Nanobody variants against a Bacteroidota four helix bundle protein

Target, a four helix bundle protein from Bacteroidota (possibly one domain of it): MENTGNRIVDISFEFALNVIKFTEMLEDQRIYRLADQLWRSGTSIGANIEEAQCAETRLDFIHKLKIAAKECEETSYWLKICRRHERYPFDESLWQQNEEIKRILSAIIGTSRRRLNNRNRKQ

Starting nanobody (VHH): EVQLVESGGGLVQPGRSLTLSCAASGFTFSTSQMGWYRQAPGKQRELVAAIKREHTIYADSVKGRFTISRDNAKNSIYLQMNSLRPEDTALYYCAASIYGDPFSYWGQGTQVTVSS

The two are predicted to dock like this:
Amino acid sequence: MENTGNRIVDISFEFALNVIKFTEMLEDQRIYRLADQLWRSGTSIGANIEEAQCAETRLDFIHKLKIAAKECEETSYWLKICRRHERYPFDESLWQQNEEIKRILSAIIGTSRRRLNNRNRKQ
Amino acid sequence: EVQLVESGGGLVQPGRSLTLSCAASGFTFSTSQMGWYRQAPGKQRELVAAIKREHTIYADSVKGRFTISRDNAKNSIYLQMNSLRPEDTALYYCAASIYGDPFSYWGQGTQVTVSS
Repeated sequence: MENTGNRIVDISFEFALNVIKFTEMLEDQRIYRLADQLWRSGTSIGANIEEAQCAETRLDFIHKLKIAAKECEETSYWLKICRRHERYPFDESLWQQNEEIKRILSAIIGTSRRRLNNRNRKQ
Repeated sequence: EVQLVESGGGLVQPGRSLTLSCAASGFTFSTSQMGWYRQAPGKQRELVAAIKREHTIYADSVKGRFTISRDNAKNSIYLQMNSLRPEDTALYYCAASIYGDPFSYWGQGTQVTVSS
């Protein structure tokens, strides 16, 4: 997928590809259970962000992004296990990418909530 | 103070070899993960190779061509890069994950350019 100009869509897609590469490295080291969990949570982030682009309401948009944010927290958990386990490899750049996505999602959700609240007050 | 200093970058022709070095100080070297990462223009930083205790991991694109090694007496890691290709052109960073420390530590990077 080429650069779409939508930052969160672009970086979450690249993150999914990087998660897949890292989980293949884990599988080469026979770390299958962690690889499966990380693969699912890490690729779900971008999938939910893509679904959010098709949202029909602001509430639906916020809901899909909150699901993506929850997947970021689960992804952080699996990466922390890699970091602290003495025999598991850890990808520093993947960690930083997930942290960046968390920050951007938090900002977008916050902005969207304020806009939803302002519309409700005008009614 | 944690310091990571890379060296050994340069301009080389395709098919040639290069060795990168990273000297580390300011932390317990033997229990830390050390690794090499690279960033090409317009791309995200990606893992090339990492070593934690006796375990090594490599990106698929470098397997069989690159070898990471560790010298605990010199607090250093190395990246032996053989059969270099133009797509290996990047800024190469040394990085450390220190046990018990939540922060990531990075060197300044050393440039590797592979061109005719």

The site centred on the target loop from H85 to D91, its helical neighbours C82, R83, E92 and S93, and a helix face bearing N18, F22, M25, D28 and Q29. The nanobody met it with all three CDRs and part of its framework. Numbering is sequential along each chain and follows no antibody scheme. All structures, and every gain or loss of binding, were computed rather than measured. Each mutant was compared with the baseline, the best design up to that point.

1. H55→V in CDR2 was predicted to be beneficial. The histidine had rested against target R87 alone, whereas valine touched Q29, R87 and P89. A compact, branched side chain probably fitted better where the target's helix and loop met. This mutant became the baseline.

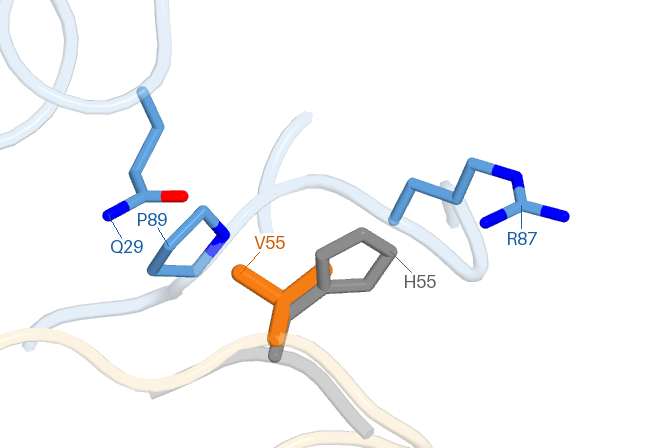
H55→V, with the old side chain in gray, the new one in orange, and target Q29, R87 and P89 in blue. These views use one predicted model apiece and draw its polar contacts as dashes; only those that persist from model to model count as bonds in the text.

2. P102→D in CDR3 made the modelled interaction far weaker. The proline's backbone had hydrogen-bonded to target R83, but the mutant could not be placed reliably on the target. Proline restricts backbone motion and may have held CDR3 in a shape suited to that bond.

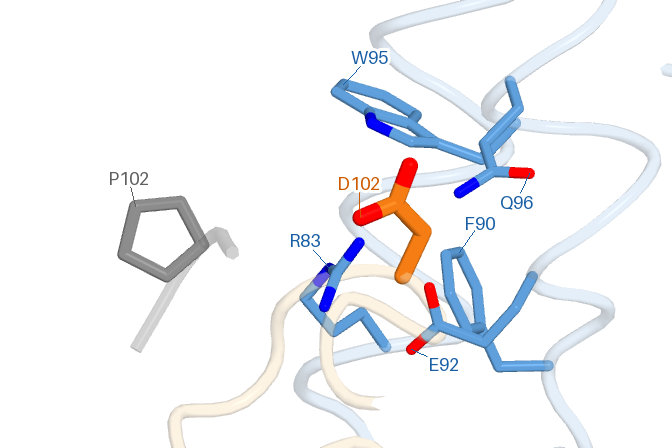
P102→D laid onto the baseline pose, near target R83, F90 and E92.

3. S104→D in CDR3 was predicted to be deleterious. Serine had hydrogen-bonded to target E92. Aspartate formed a salt bridge with target R83 but put a negative charge beside E92, and the hydrogen bonds from binder S97 to E92 and binder P102 to R83 disappeared. Repulsion and the lost bonds apparently outweighed the new ion pair.

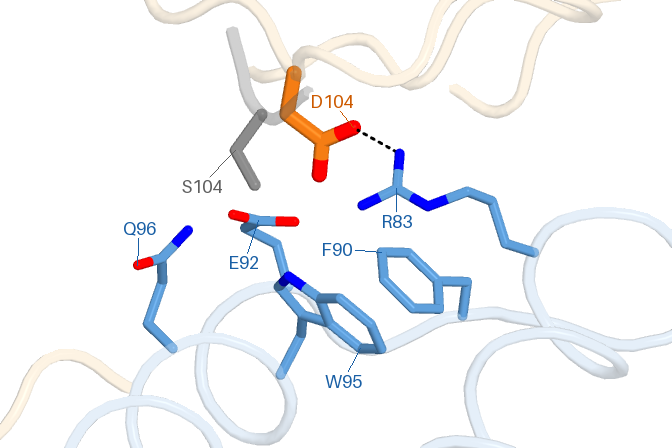
S104→D with target R83, F90, E92, W95 and Q96.

4. With S97→R in CDR3, the modelled interaction weakened. Arginine exchanged the serine's hydrogen bond to target E92 for a salt bridge and lay against target R83 and F90, bringing two positive charges together. Other contacts shifted, and binder Q44 lost its hydrogen bond to target N18. Repulsion from R83, or the strain of fitting a long side chain, was a plausible cause.

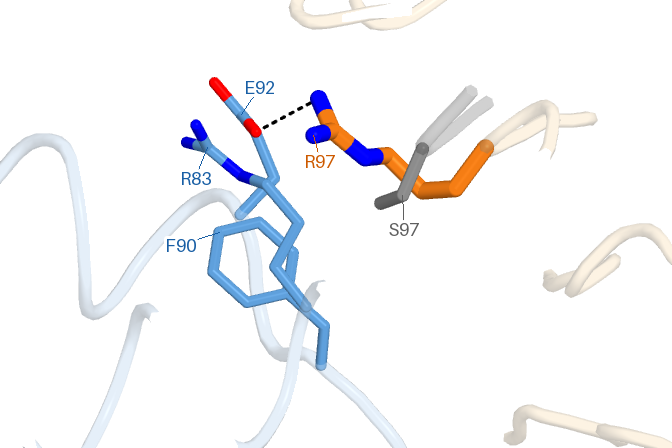
S97→R beside target R83, F90 and E92.

5. K52→R in CDR2 was predicted to be strongly deleterious. Lysine had hydrogen-bonded to the target backbone at C82, H85 and Y88 while lying against E86 and Y88. The arginine mutant yielded no dependable complex. Since the charge was preserved, the fit of lysine's small ammonium group among the backbone carbonyls seemed to matter.

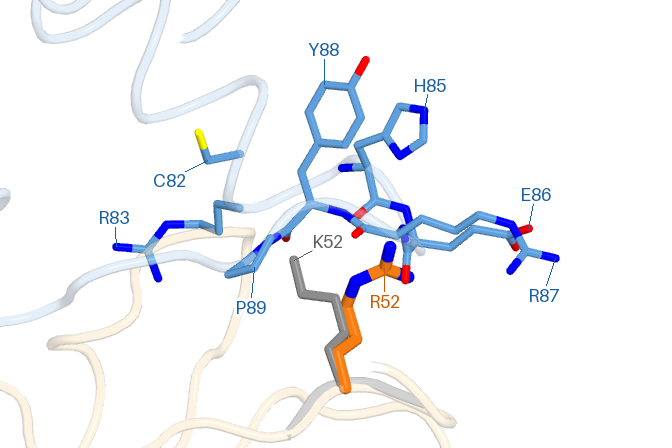
K52→R superimposed on the baseline pose, with target C82, H85, E86 and Y88.

6. V55→Y in CDR2 greatly weakened the modelled interaction. Valine had nestled among target Q29, R87 and P89, and with tyrosine the binding geometry became uncertain. The aromatic ring was probably too bulky for this junction, consistent with valine also outranking histidine.

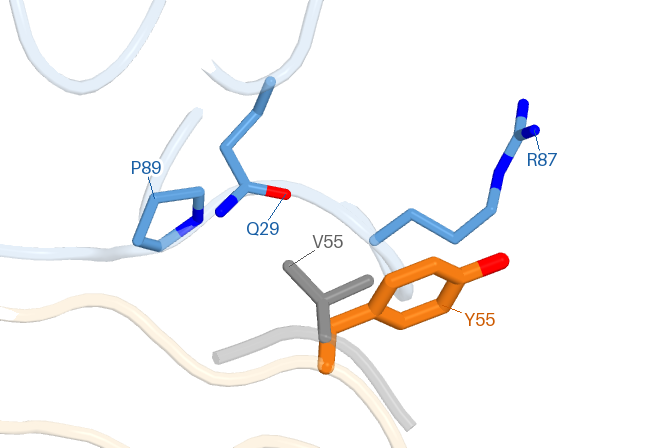
V55→Y near target Q29, R87 and P89.

7. The prediction for I57→L in CDR2 was deleterious. Leucine kept the isoleucine's contacts with target Q29 and P89 and added F22 and M25, while binder P102 lost its backbone hydrogen bond to target R83. The wider hydrophobic contact looked favorable, so the local changes did not explain the result.

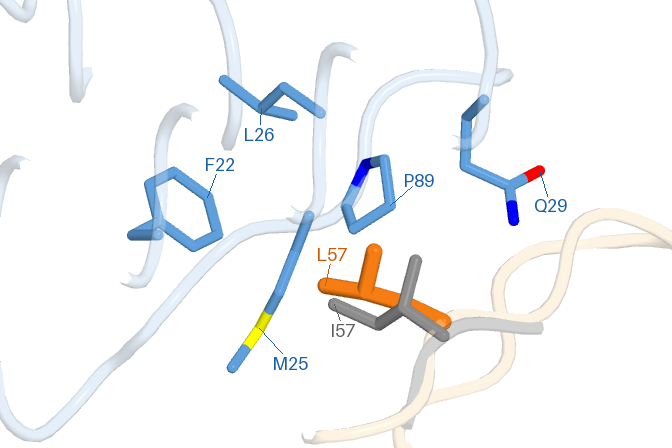
I57→L among target F22, M25, Q29 and P89.

8. Y58→I in CDR2 gave a weaker modelled interaction. Tyrosine had only grazed target M25, and isoleucine made no lasting contact with the target. Binder V55 also drew away from target P89, suggesting that the tyrosine helped indirectly by supporting the shape of CDR2.

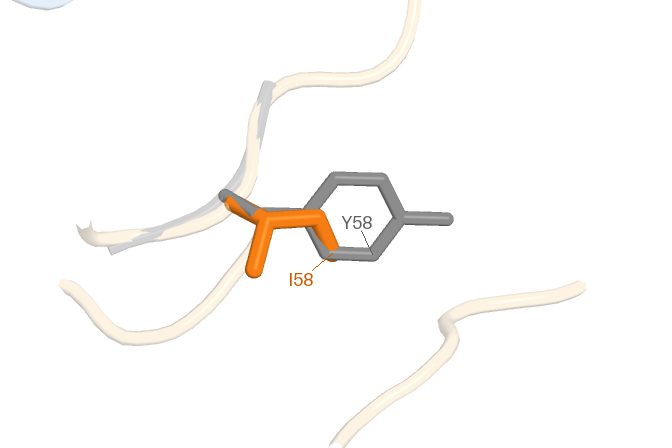
Y58→I, with no target residue near enough to be drawn.

9. For V55→K, the predicted effect was severely deleterious. In place of valine's packing against target Q29, R87 and P89, there was no trustworthy pose to inspect. A long, positively charged side chain may have been poorly suited to a snug spot beside R87.

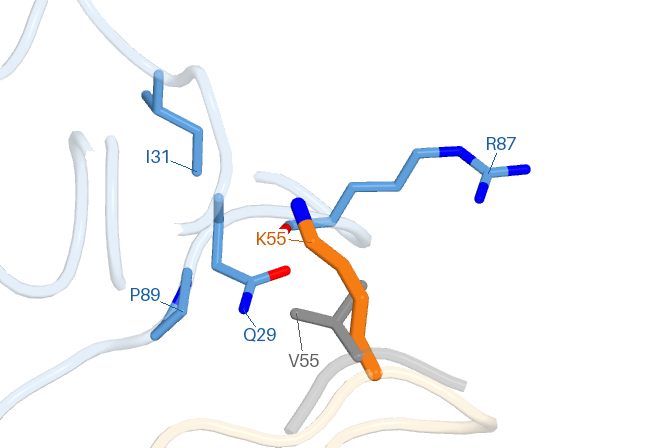
V55→K laid onto the baseline pose, with target Q29, I31, R87 and P89.

10. K52→W left the modelled interaction much weaker. The mutant had no convincing placement on the target. A rigid indole with a single hydrogen-bond donor presumably could neither fit the lysine's space nor reproduce its bonds to the backbone of target C82, H85 and Y88.

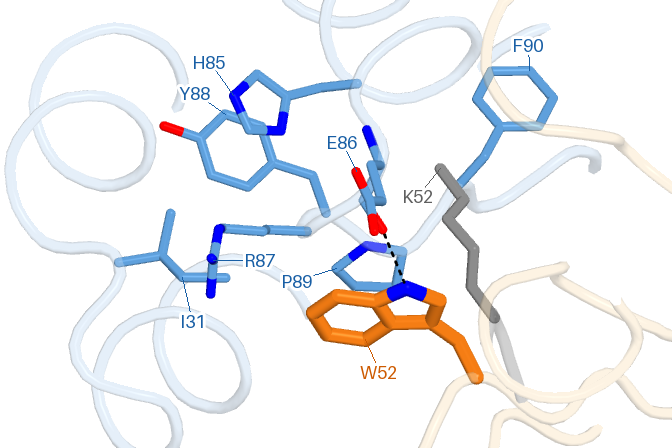
K52→W with target I31 and the loop from H85 to F90.

11. K52→V was predicted to be highly deleterious. Here too, no reliable complex emerged. Valine is short and has no side-chain donor for the target carbonyls that lysine had reached. Taken with the arginine and tryptophan mutants, this suggested that position 52 needed both reach and a small, charged tip.

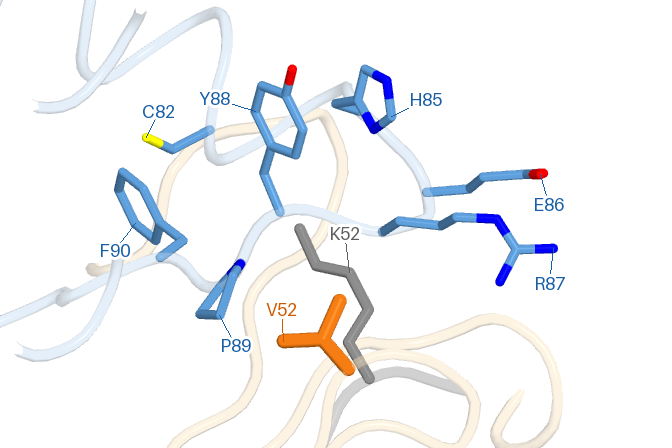
K52→V overlaid on the baseline pose, near target C82, H85, E86 and Y88.

12. With F103→V in CDR3, the modelled interaction grew stronger. Both residues only brushed target R83, so direct contact offered little explanation. Elsewhere, binder R45 gained a backbone hydrogen bond to target S93, binder I57 moved from target Q29 to M25, and binder S104 settled against target E92, although binder S97 lost its bond to E92. The smaller side chain may have let the nanobody seat itself better. The baseline now carried H55→V/F103→V.

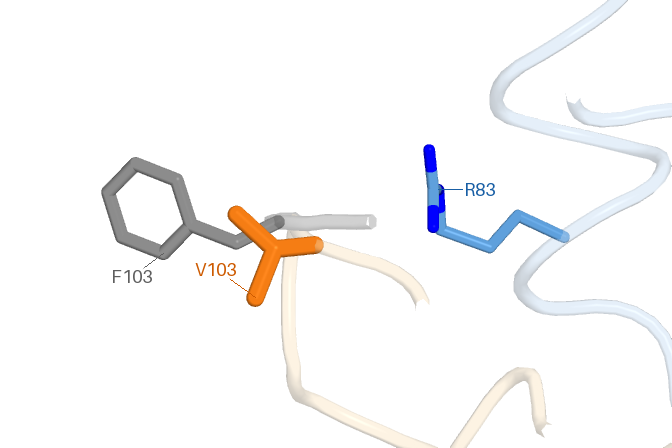
F103→V next to target R83.

13. K52→R, made on this updated baseline, was predicted to be strongly deleterious. This time the contacts could be read: arginine kept the lysine's hydrogen bonds to the target backbone at C82, H85 and Y88 and added R83. However, it no longer lay against target R87 and Y88, and binder V55 lost touch with target Q29 and R87. Despite some contacts gained elsewhere, the larger guanidinium group appeared to disturb the close fit of CDR2.

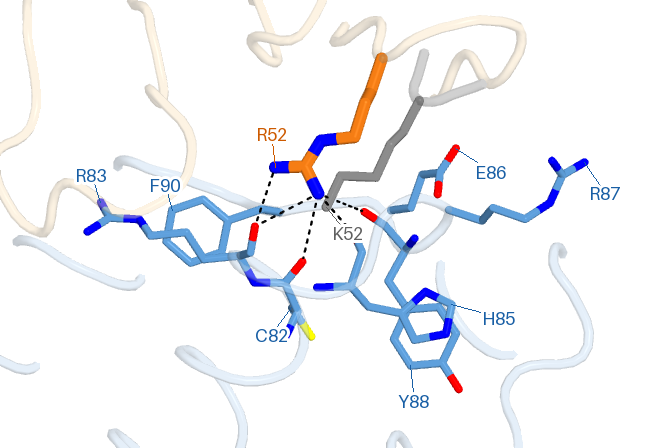
K52→R with target C82, R83 and H85 to Y88.

14. The replacement V55→R weakened the modelled interaction. Arginine hydrogen-bonded to the side chain of target Q29 and the backbones of Q29 and R87, but gave up valine's contact with P89 and brought its charge close to R87. The new bonds may explain why it fared less badly than lysine had, yet they seemingly did not repay the lost packing and the repulsion.

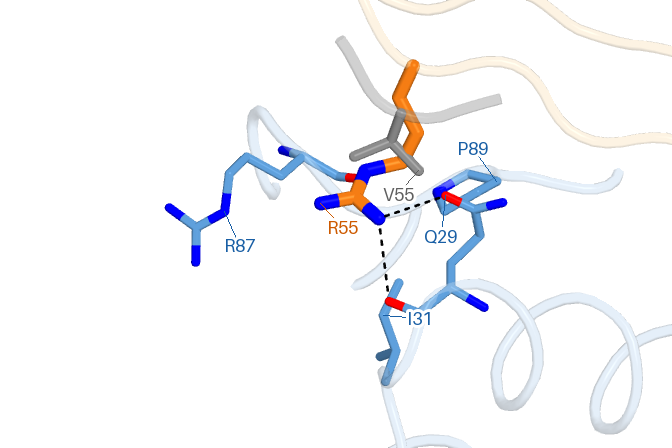
V55→R beside target Q29, I31, R87 and P89.

15. S97→I was predicted to be beneficial. In this baseline the serine merely skimmed target F90, whereas isoleucine pressed against both F90 and R83. Binder Y37 gained a hydrogen bond to target D91, binder D101 gained a backbone bond to R83, and binder D60 no longer sat near the like charges of target E24 and D28. Arginine had also reached F90 and R83, so isoleucine's advantage probably lay in filling the space compactly and without charge. The replacement joined the baseline.

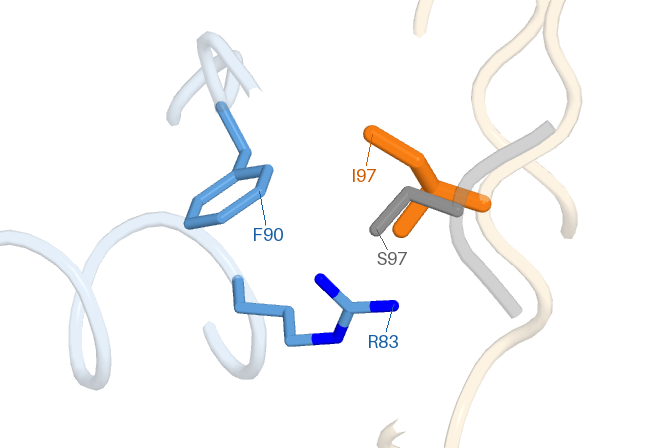
S97→I with target R83 and F90.

16. S104→D, now alongside H55→V/S97→I/F103→V, made the modelled interaction weaker. Serine had hydrogen-bonded to both R83 and E92 of the target. Aspartate again paired with R83 at the price of a like charge next to E92, and binder Q44 lost its bond to target N18. A neutral hydroxyl, able to donate and accept, seemed the better partner for these oppositely charged residues, and serine was kept.

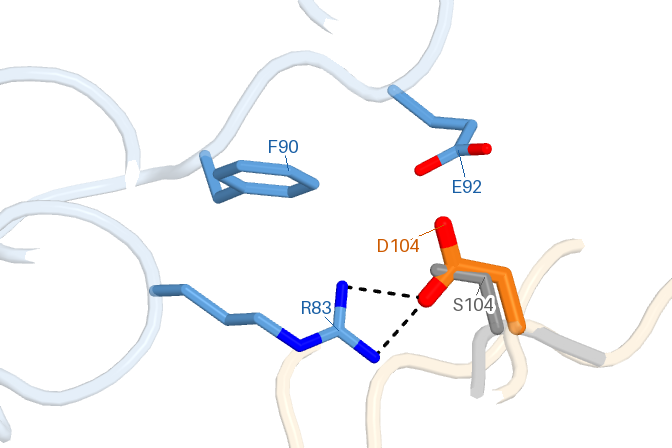
S104→D near target R83, F90 and E92.

The best design overall carried H55→V/S97→I/F103→V, and its modelled interaction was far stronger than that of the start, with a confidently predicted interface.

Final sequence: EVQLVESGGGLVQPGRSLTLSCAASGFTFSTSQMGWYRQAPGKQRELVAAIKREVTIYADSVKGRFTISRDNAKNSIYLQMNSLRPEDTALYYCAAIIYGDPVSYWGQGTQVTVSS

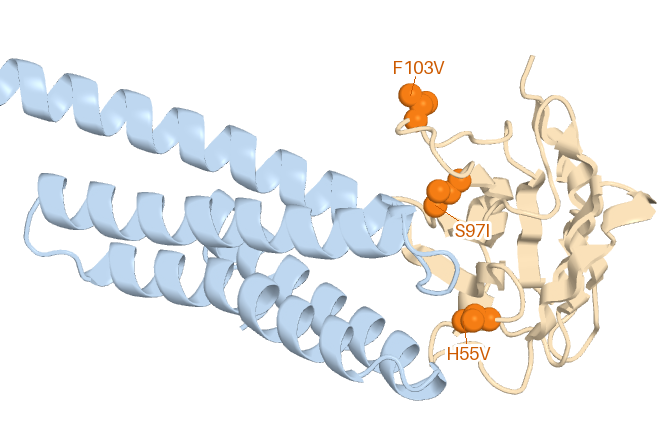
The whole final complex, with the target in pale blue, the binder in pale orange and the side chains that differ from the start as orange spheres.

Against this target, the predictions favored a binder anchored by lysine at position 52, bonded to the target backbone at C82, R83, H85 and Y88. Around it they favored branched hydrophobic residues: valine at 55 against target Q29, R87 and P89, isoleucine at 57 against M25 and P89, and isoleucine at 97 against R83 and F90. CDR3 did best with proline at 102, valine at 103 and serine at 104, offering backbone bonds to target R83 and a hydroxyl to both R83 and E92. Binder Q33 and Y37 supplied further hydrogen bonds, and binder R53, E54 and K63 formed salt bridges with target E86, R87 and D28, respectively, though none of these positions was varied.

The predictions disfavored every replacement tried for binder K52, aromatic or long cationic side chains at 55, arginine at 97, aspartate at 102 or 104, leucine at 57 and isoleucine in place of Y58. Near target R83 and E92, where a charge that attracts one can repel the other, they favored uncharged, well-fitting side chains over extra salt bridges.